# Changes to a minibinder against mouse 5-hydroxyisourate hydrolase

This site on mouse 5-hydroxyisourate hydrolase posed a mixed chemical problem. Leucines and aromatic rings lay beside histidines, arginines and exposed backbone, so a binder had to cover greasy surface while giving polar groups partners. All structures here, and every gain, loss or tie, were computed estimates rather than measurements.

Target sequence: MATESSPLTTHVLDTASGLPAQGLCLRLSRLEAPCQQWMELRTSYTNLDGRCPGLLTPSQIKPGTYKLFFDTERYWKERGQESFYPYVEVVFTITKETQKFHVPLLLSPWSYTTYRGS

Starting 78-residue binder: GEEEAREELIEALERLEEKFESGEISASELIRDMIKAFIEYLAKLDGDSDVEIVEFVRKPLSDEEAIRFFRRALENVR

A model of the two together, with the target as the first chain:
């Protein structure tokens, strides 16, 4: 499965509903030298499991600084709720083509949490 | 697996509800510990251990808002 080989994965839980966050828009960008500008690589939406398969493929990976933007305000607006925070961004650096990153997110209209595991 | 992790989440939330109703914990503590329970649940689903919170940001909630959000979340996972 392409998702199992992906160097970048995410898992989003909607803590107001207790269910995976389905339909959350994510935008993946990489910081491009020399101009130091974010280049958008992909826009994707979380599936029924709260995941985004194929965000970054092994053939697309390269060392660099990446940003994962979560359009959380849009997610809550579509569900009739006002979000206290307009979006969430997680910035990280990949130093080796063999690295894998997992970005978990716990989301509610009034809070967000991310954590790192081993 | 996933069913076991969900059952553990439900049990954790039910214990938190009991502690809150008995006065052992405040509404603020109820919300904090609910988030911790969800972290443990999601980490278990992903096979993570030794989790470290990187960022936890929230607006202040009134006690009434906190209790309402907690009870709705528990109701939905049951």
């Amino acid at each position: 499965m392409a998702t199992e080989s992906s160097p970048l994965t995410t898992h989003v839980l909607d803590t107001a509903s207790g269910l995976p966050a389905q339909g959350l828009c994510l935008r993946l960008s990489r910081l491009e030298a020399p101009c130091q500008q974010w280049m958008e690589l992909r826009t994707s939406y979380t599936n029924l499991d709260g995941r985004c398969p194929g965000l970054l493929t092994p053939s697309q990976i390269k060392p660099g600084t990446y940003k994962l933007f979560f359009d959380t305000e849009r997610y809550w607006k579509e569900r009739g709720q006002e979000s206290f925070y307009p979006y969430v961004e997680v910035v990280f650096t990949i130093t080796k083509e063999t690295q894998k990153f997992h970005v978990p997110l716990l989301l509610s209209p009034w809070s967000y949490t991310t954590y790192r595991g081993s | 697996g996933e069913e076991e992790a969900r059952e553990e989440l439900i049990e954790a939330l039910e214990r938190l509800e009991e502690k809150f109703e008995s006065g052992e914990i405040s509404a603020s503590e109820l919300i904090r510990d609910m988030i911790k329970a969800f972290i443990e649940y999601l980490a278990k689903l992903d096979g993570d251990s030794d989790v470290e919170i990187v960022e936890f940001v929230r607006k202040p909630l009134s006690d009434e808002e906190a209790i309402r959000f907690f009870r709705r979340a528990l109701e939905n996972v049951r």

The binder's second helix lay across target H11, L13, L106 and Y115, and its strand paired with the target's from Y112 to R116. Each variant was made from the best design so far, the incumbent, and compared with it.

## R58M

R58M, in the binder's strand, was predicted to strengthen binding. Methionine retained arginine's packing against target W110 and S111, although this model lacked the backbone hydrogen bond to target Y85. Binder I35 also reached target T15 and W110. An uncharged chain may have suited the aromatic surroundings better. This variant became the incumbent.

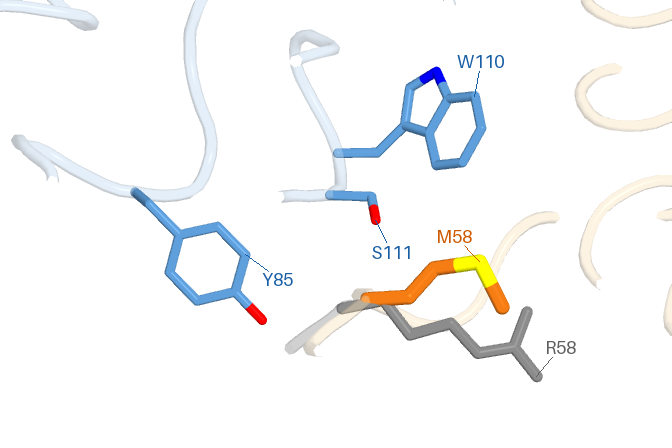
R58M beside target Y85, W110 and S111, with the old side chain gray, the new one orange and target residues blue. Here and below, any dashes link polar atoms that lie close in one sampled model; some don't hold up in repeat predictions, and the text doesn't count them.

## L61W+V77Y

L61W+V77Y came out far behind in the prediction and was discarded. Binder loop position 61 still met target W110, and third-helix position 77 still met target G18, but binder I31 and I35 lost contact with W110. The larger rings may have crowded the interface, though neither was tested alone.

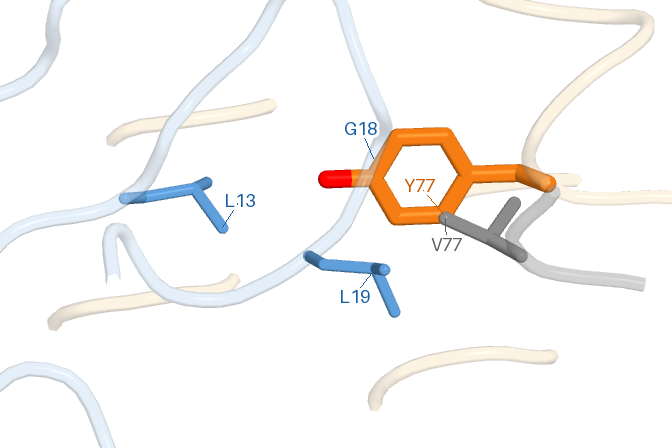
V77Y with target L13, G18 and L19.

## V51Q+K59F

Predicted binding was weaker with the loop changes V51Q+K59F, so the incumbent stayed. Glutamine lay against target Y115 as valine had. Phenylalanine preserved lysine's contacts with target F84 and W110, adding packing and a backbone hydrogen bond to target Y85. These local contacts did not explain the decline.

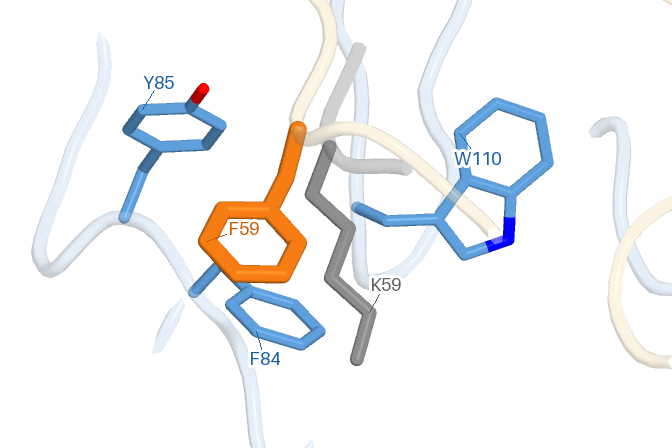
K59F with target F84, Y85 and W110.

## F56I

The strand change F56I was predicted to be damaging and was dropped. Phenylalanine had rested on target T113, whereas isoleucine only grazed that residue and target Y112. The shorter, branched side chain probably lacked the reach to fill this space.

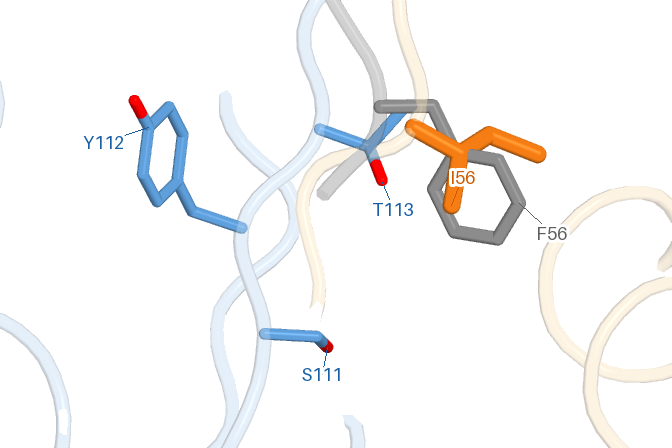
F56I with target S111, Y112 and T113.

## V51P+V57N

V51P+V57N was superior by the score, and both changes were carried forward. Proline kept valine's contact with target Y115 and may have stiffened the loop leading into the binder's strand. Within that strand, asparagine preserved packing on target Y85 and Y112 and backbone pairing with Y112, to which it added a hydrogen bond. This comparison could not divide the credit.

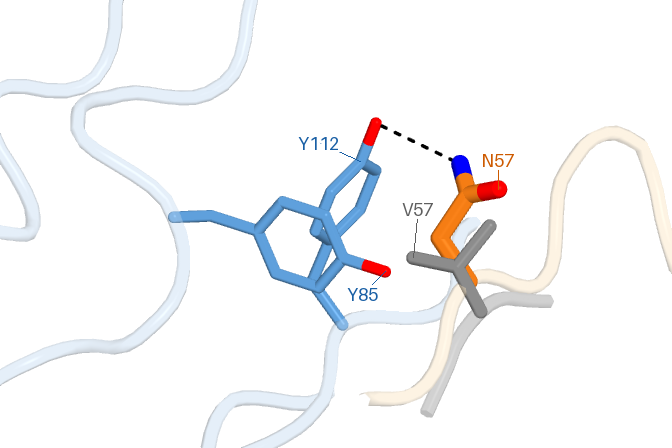
V57N with target Y85 and Y112.

## A43M+K59V

A43M+K59V was predicted to weaken binding greatly, and neither change was kept. In the second helix, methionine still touched target Y115 but lost alanine's backbone hydrogen bond to it, and binder I39 and L42 also parted from that ring. Valine retained lysine's loop contacts and added target Y85. Methionine's bulk may have displaced the helix, but its effect was not isolated.

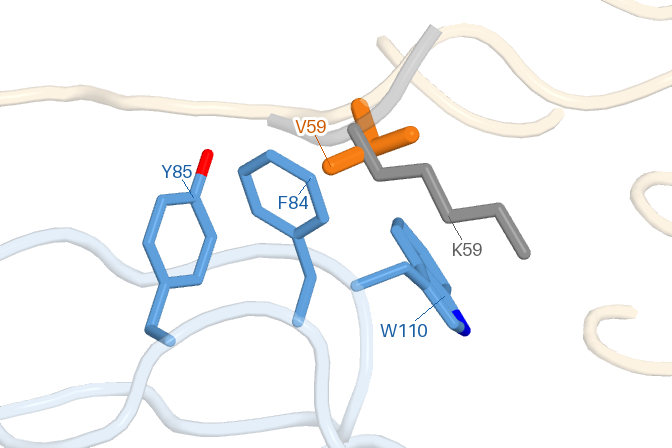
K59V with target F84, Y85 and W110.

## R6N

R6N, in the first helix, left predicted binding about the same. Arginine had hydrogen-bonded to the backbone of target G18, while asparagine made no lasting target contact, suggesting that the bond contributed little. The incumbent kept R6.

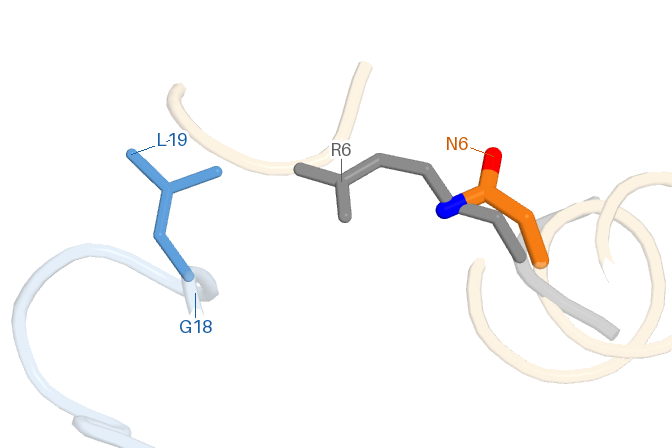
R6N with target G18 and L19.

## I39V+A73S

I39V+A73S came out slightly ahead in the prediction and became the incumbent. In the second helix, valine covered target L106 and Y115 as isoleucine had. In the third, alanine had only brushed target T15 and A16, whereas serine hydrogen-bonded to the T15 backbone. Binder F69 also gained target A16 and S108. A small hydroxyl plausibly suited this exposed backbone, although the changes came together.

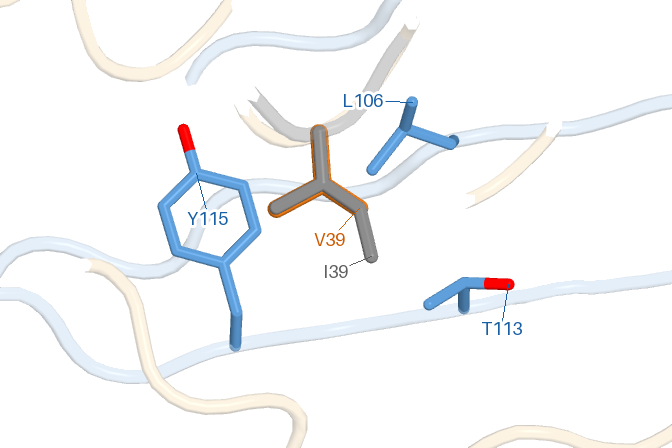
I39V with target L106, T113 and Y115.

## N57V

The reversion N57V was about level by the score, and binder N57 stayed. Valine gave up the extra hydrogen bond to target Y112 but maintained strand pairing and packing on target Y85 and Y112. This suggested that the earlier gain from V51P+V57N owed more to the proline.

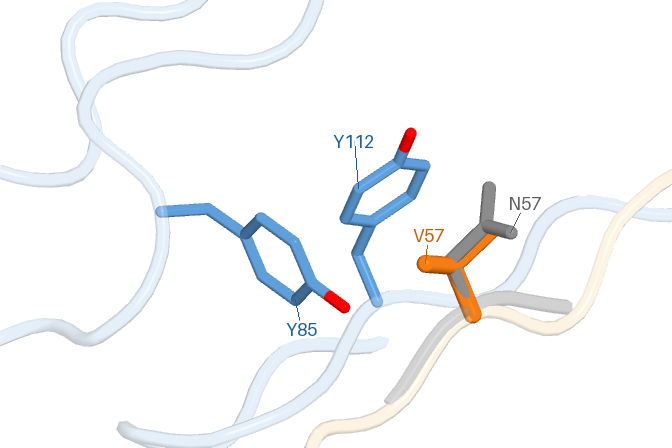
N57V with target Y85 and Y112.

## S49E+F56M

S49E+F56M was predicted to be tolerated, without displacing the incumbent. In the loop, glutamate lost serine's backbone hydrogen bonds to target S118, the chain's last residue, so these appeared dispensable. In the strand, methionine maintained the packing on target T113, perhaps because it could extend where isoleucine could not.

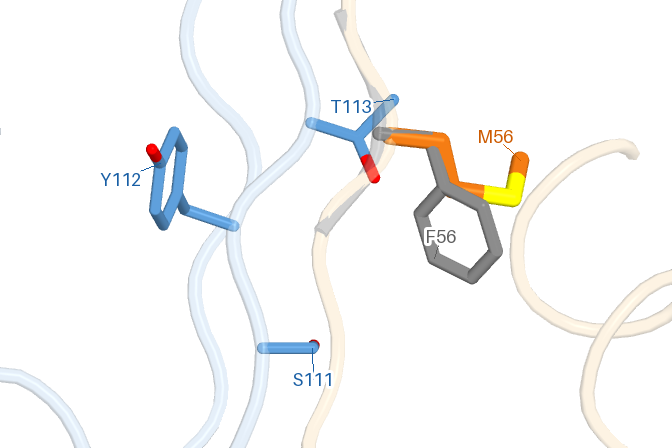
F56M with target S111, Y112 and T113.

## F38Y

With F38Y, in the second helix, predicted binding hardly moved. Tyrosine covered target L13, T15 and L106 like phenylalanine and also touched target G18. The shared ring apparently did the work, as the hydroxyl found no hydrogen-bond partner on the target. Binder F38 was retained.

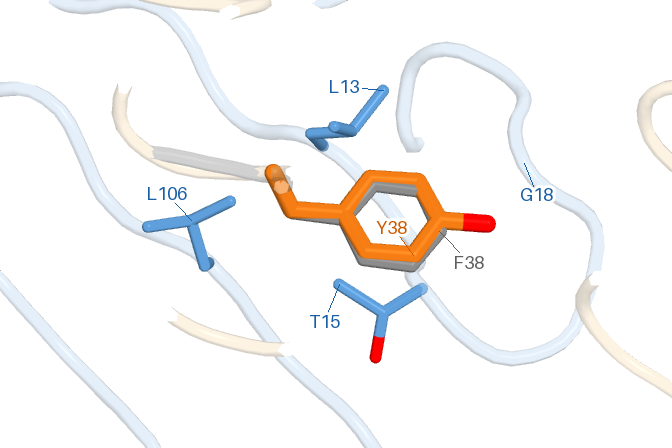
F38Y with target L13, T15, G18 and L106.

## K59P+S73A

K59P+S73A was far inferior by the score and was rejected. Proline still lay against target F84 and W110, but the loop's backbone hydrogen bond with W110 disappeared, consistent with proline having no amide hydrogen. Alanine also removed the third helix's bond to target T15. Since serine had arrived with only a slight gain, proline was the likelier main cause.

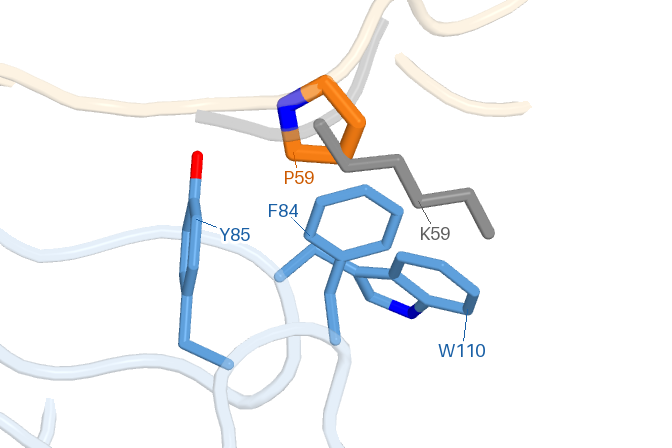
K59P with target F84, Y85 and W110.

## Y41F+M58L

Y41F+M58L roughly tied with the incumbent in the prediction and was not adopted. The second-helix ring met target L13 with or without its hydroxyl. In the strand, leucine lost target S111 but kept packing on target W110, along with the backbone bond to target Y85 that methionine showed in this incumbent. Nonpolar coverage seemed sufficient at both positions.

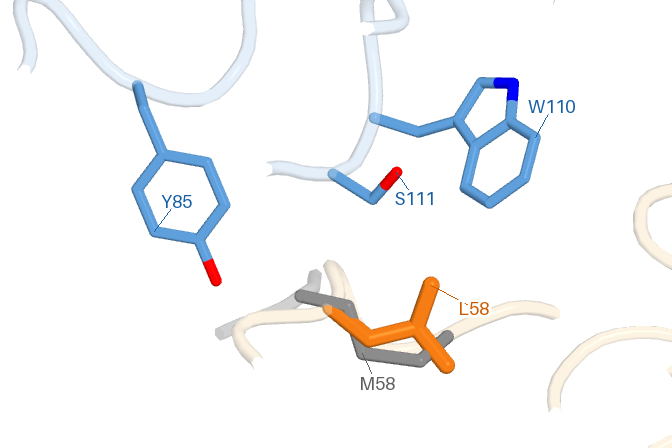
M58L with target Y85, W110 and S111.

## L42Q+F69L

L42Q+F69L was predicted to be about neutral, leaving the incumbent in place. In the second helix, glutamine lost target L13, kept target H11, L106 and Y115, and hydrogen-bonded to the H11 backbone. In the third, leucine held target W110 but lost target A16 and S108. The new bond may have offset the reduced packing.

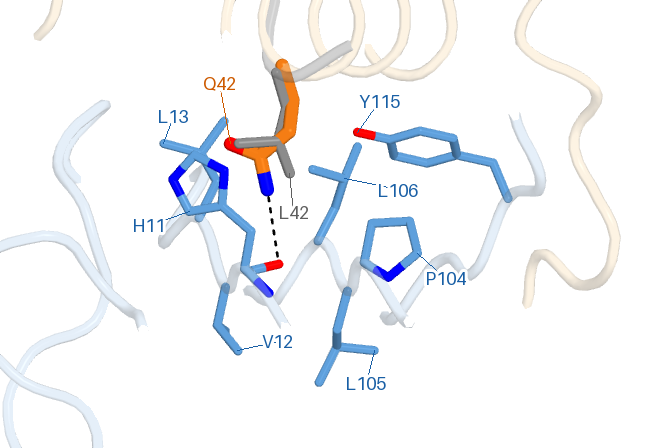
L42Q amid target residues including H11, L13, L106 and Y115.

## V39I

Restoring isoleucine through V39I made little difference to predicted binding, so binder V39 remained. Either side chain reached target L106 and Y115 from the second helix. This pointed to serine as the likelier source of the slight gain from I39V+A73S.

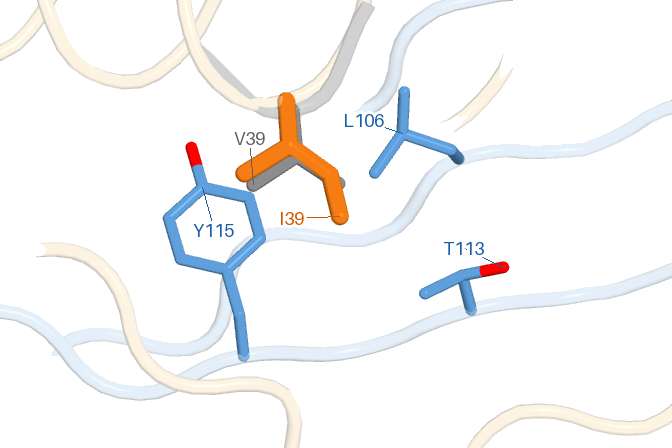
V39I with target L106, T113 and Y115.

## M58I

M58I came out about even in the prediction and was not carried forward. Isoleucine reproduced methionine's packing on target W110 and S111 and its backbone bond to target Y85. This strand position seemed to accept several nonpolar shapes.

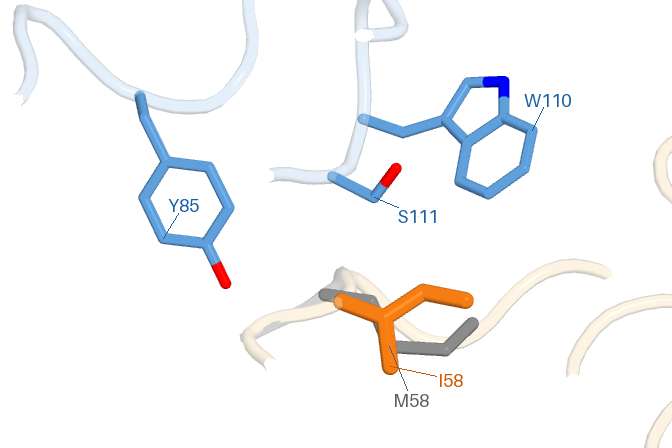
M58I with target Y85, W110 and S111.

## I39V+V51P+V57N+R58M+A73S

The best design overall carried I39V+V51P+V57N+R58M+A73S. Its predicted binding was far stronger than the starting design's, and its interface was modelled with confidence.

Final sequence: GEEEAREELIEALERLEEKFESGEISASELIRDMIKAFVEYLAKLDGDSDPEIVEFNMKPLSDEEAIRFFRRSLENVR

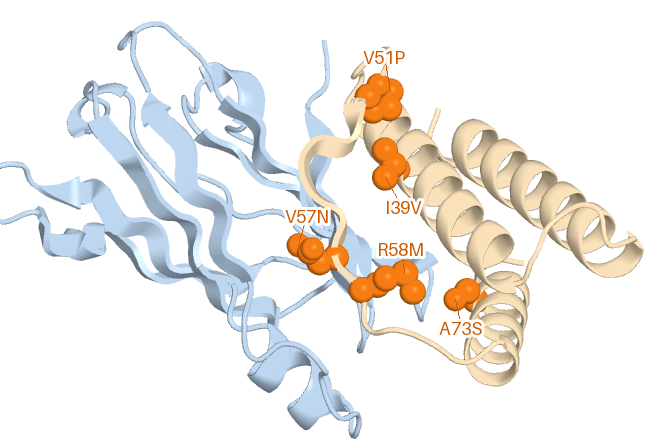
The whole final complex, with the target pale blue, the binder pale orange and side chains that differ from the start as orange spheres.

## What the predictions favored

The predictions favored a binder whose backbone at positions 52, 54, 55, 57 and 59 paired with the target between W110 and R116. Along this stretch of the binder, they preferred a side chain with reach at 56 (phenylalanine or methionine), a nonpolar one at 58 beside target W110, and probably proline at 51. Valine and asparagine served about equally at 57.

In the binder's helices, the favored pattern was aromatic rings at 38 and 41 over target L13, valine or isoleucine at 39, leucine or glutamine at 42, and probably serine at 73 for the target T15 backbone. Binder D46 hydrogen-bonded to target H11 and H102 and formed a salt bridge with target R51, but was never varied.

The predictions disfavored isoleucine at binder position 56 and, by inference, proline at 59, where the backbone needed to donate a hydrogen bond. Added bulk at 43, 61 or 77, glutamine at 51, and phenylalanine or valine at 59 also warranted caution, although each fell behind only as part of a pair.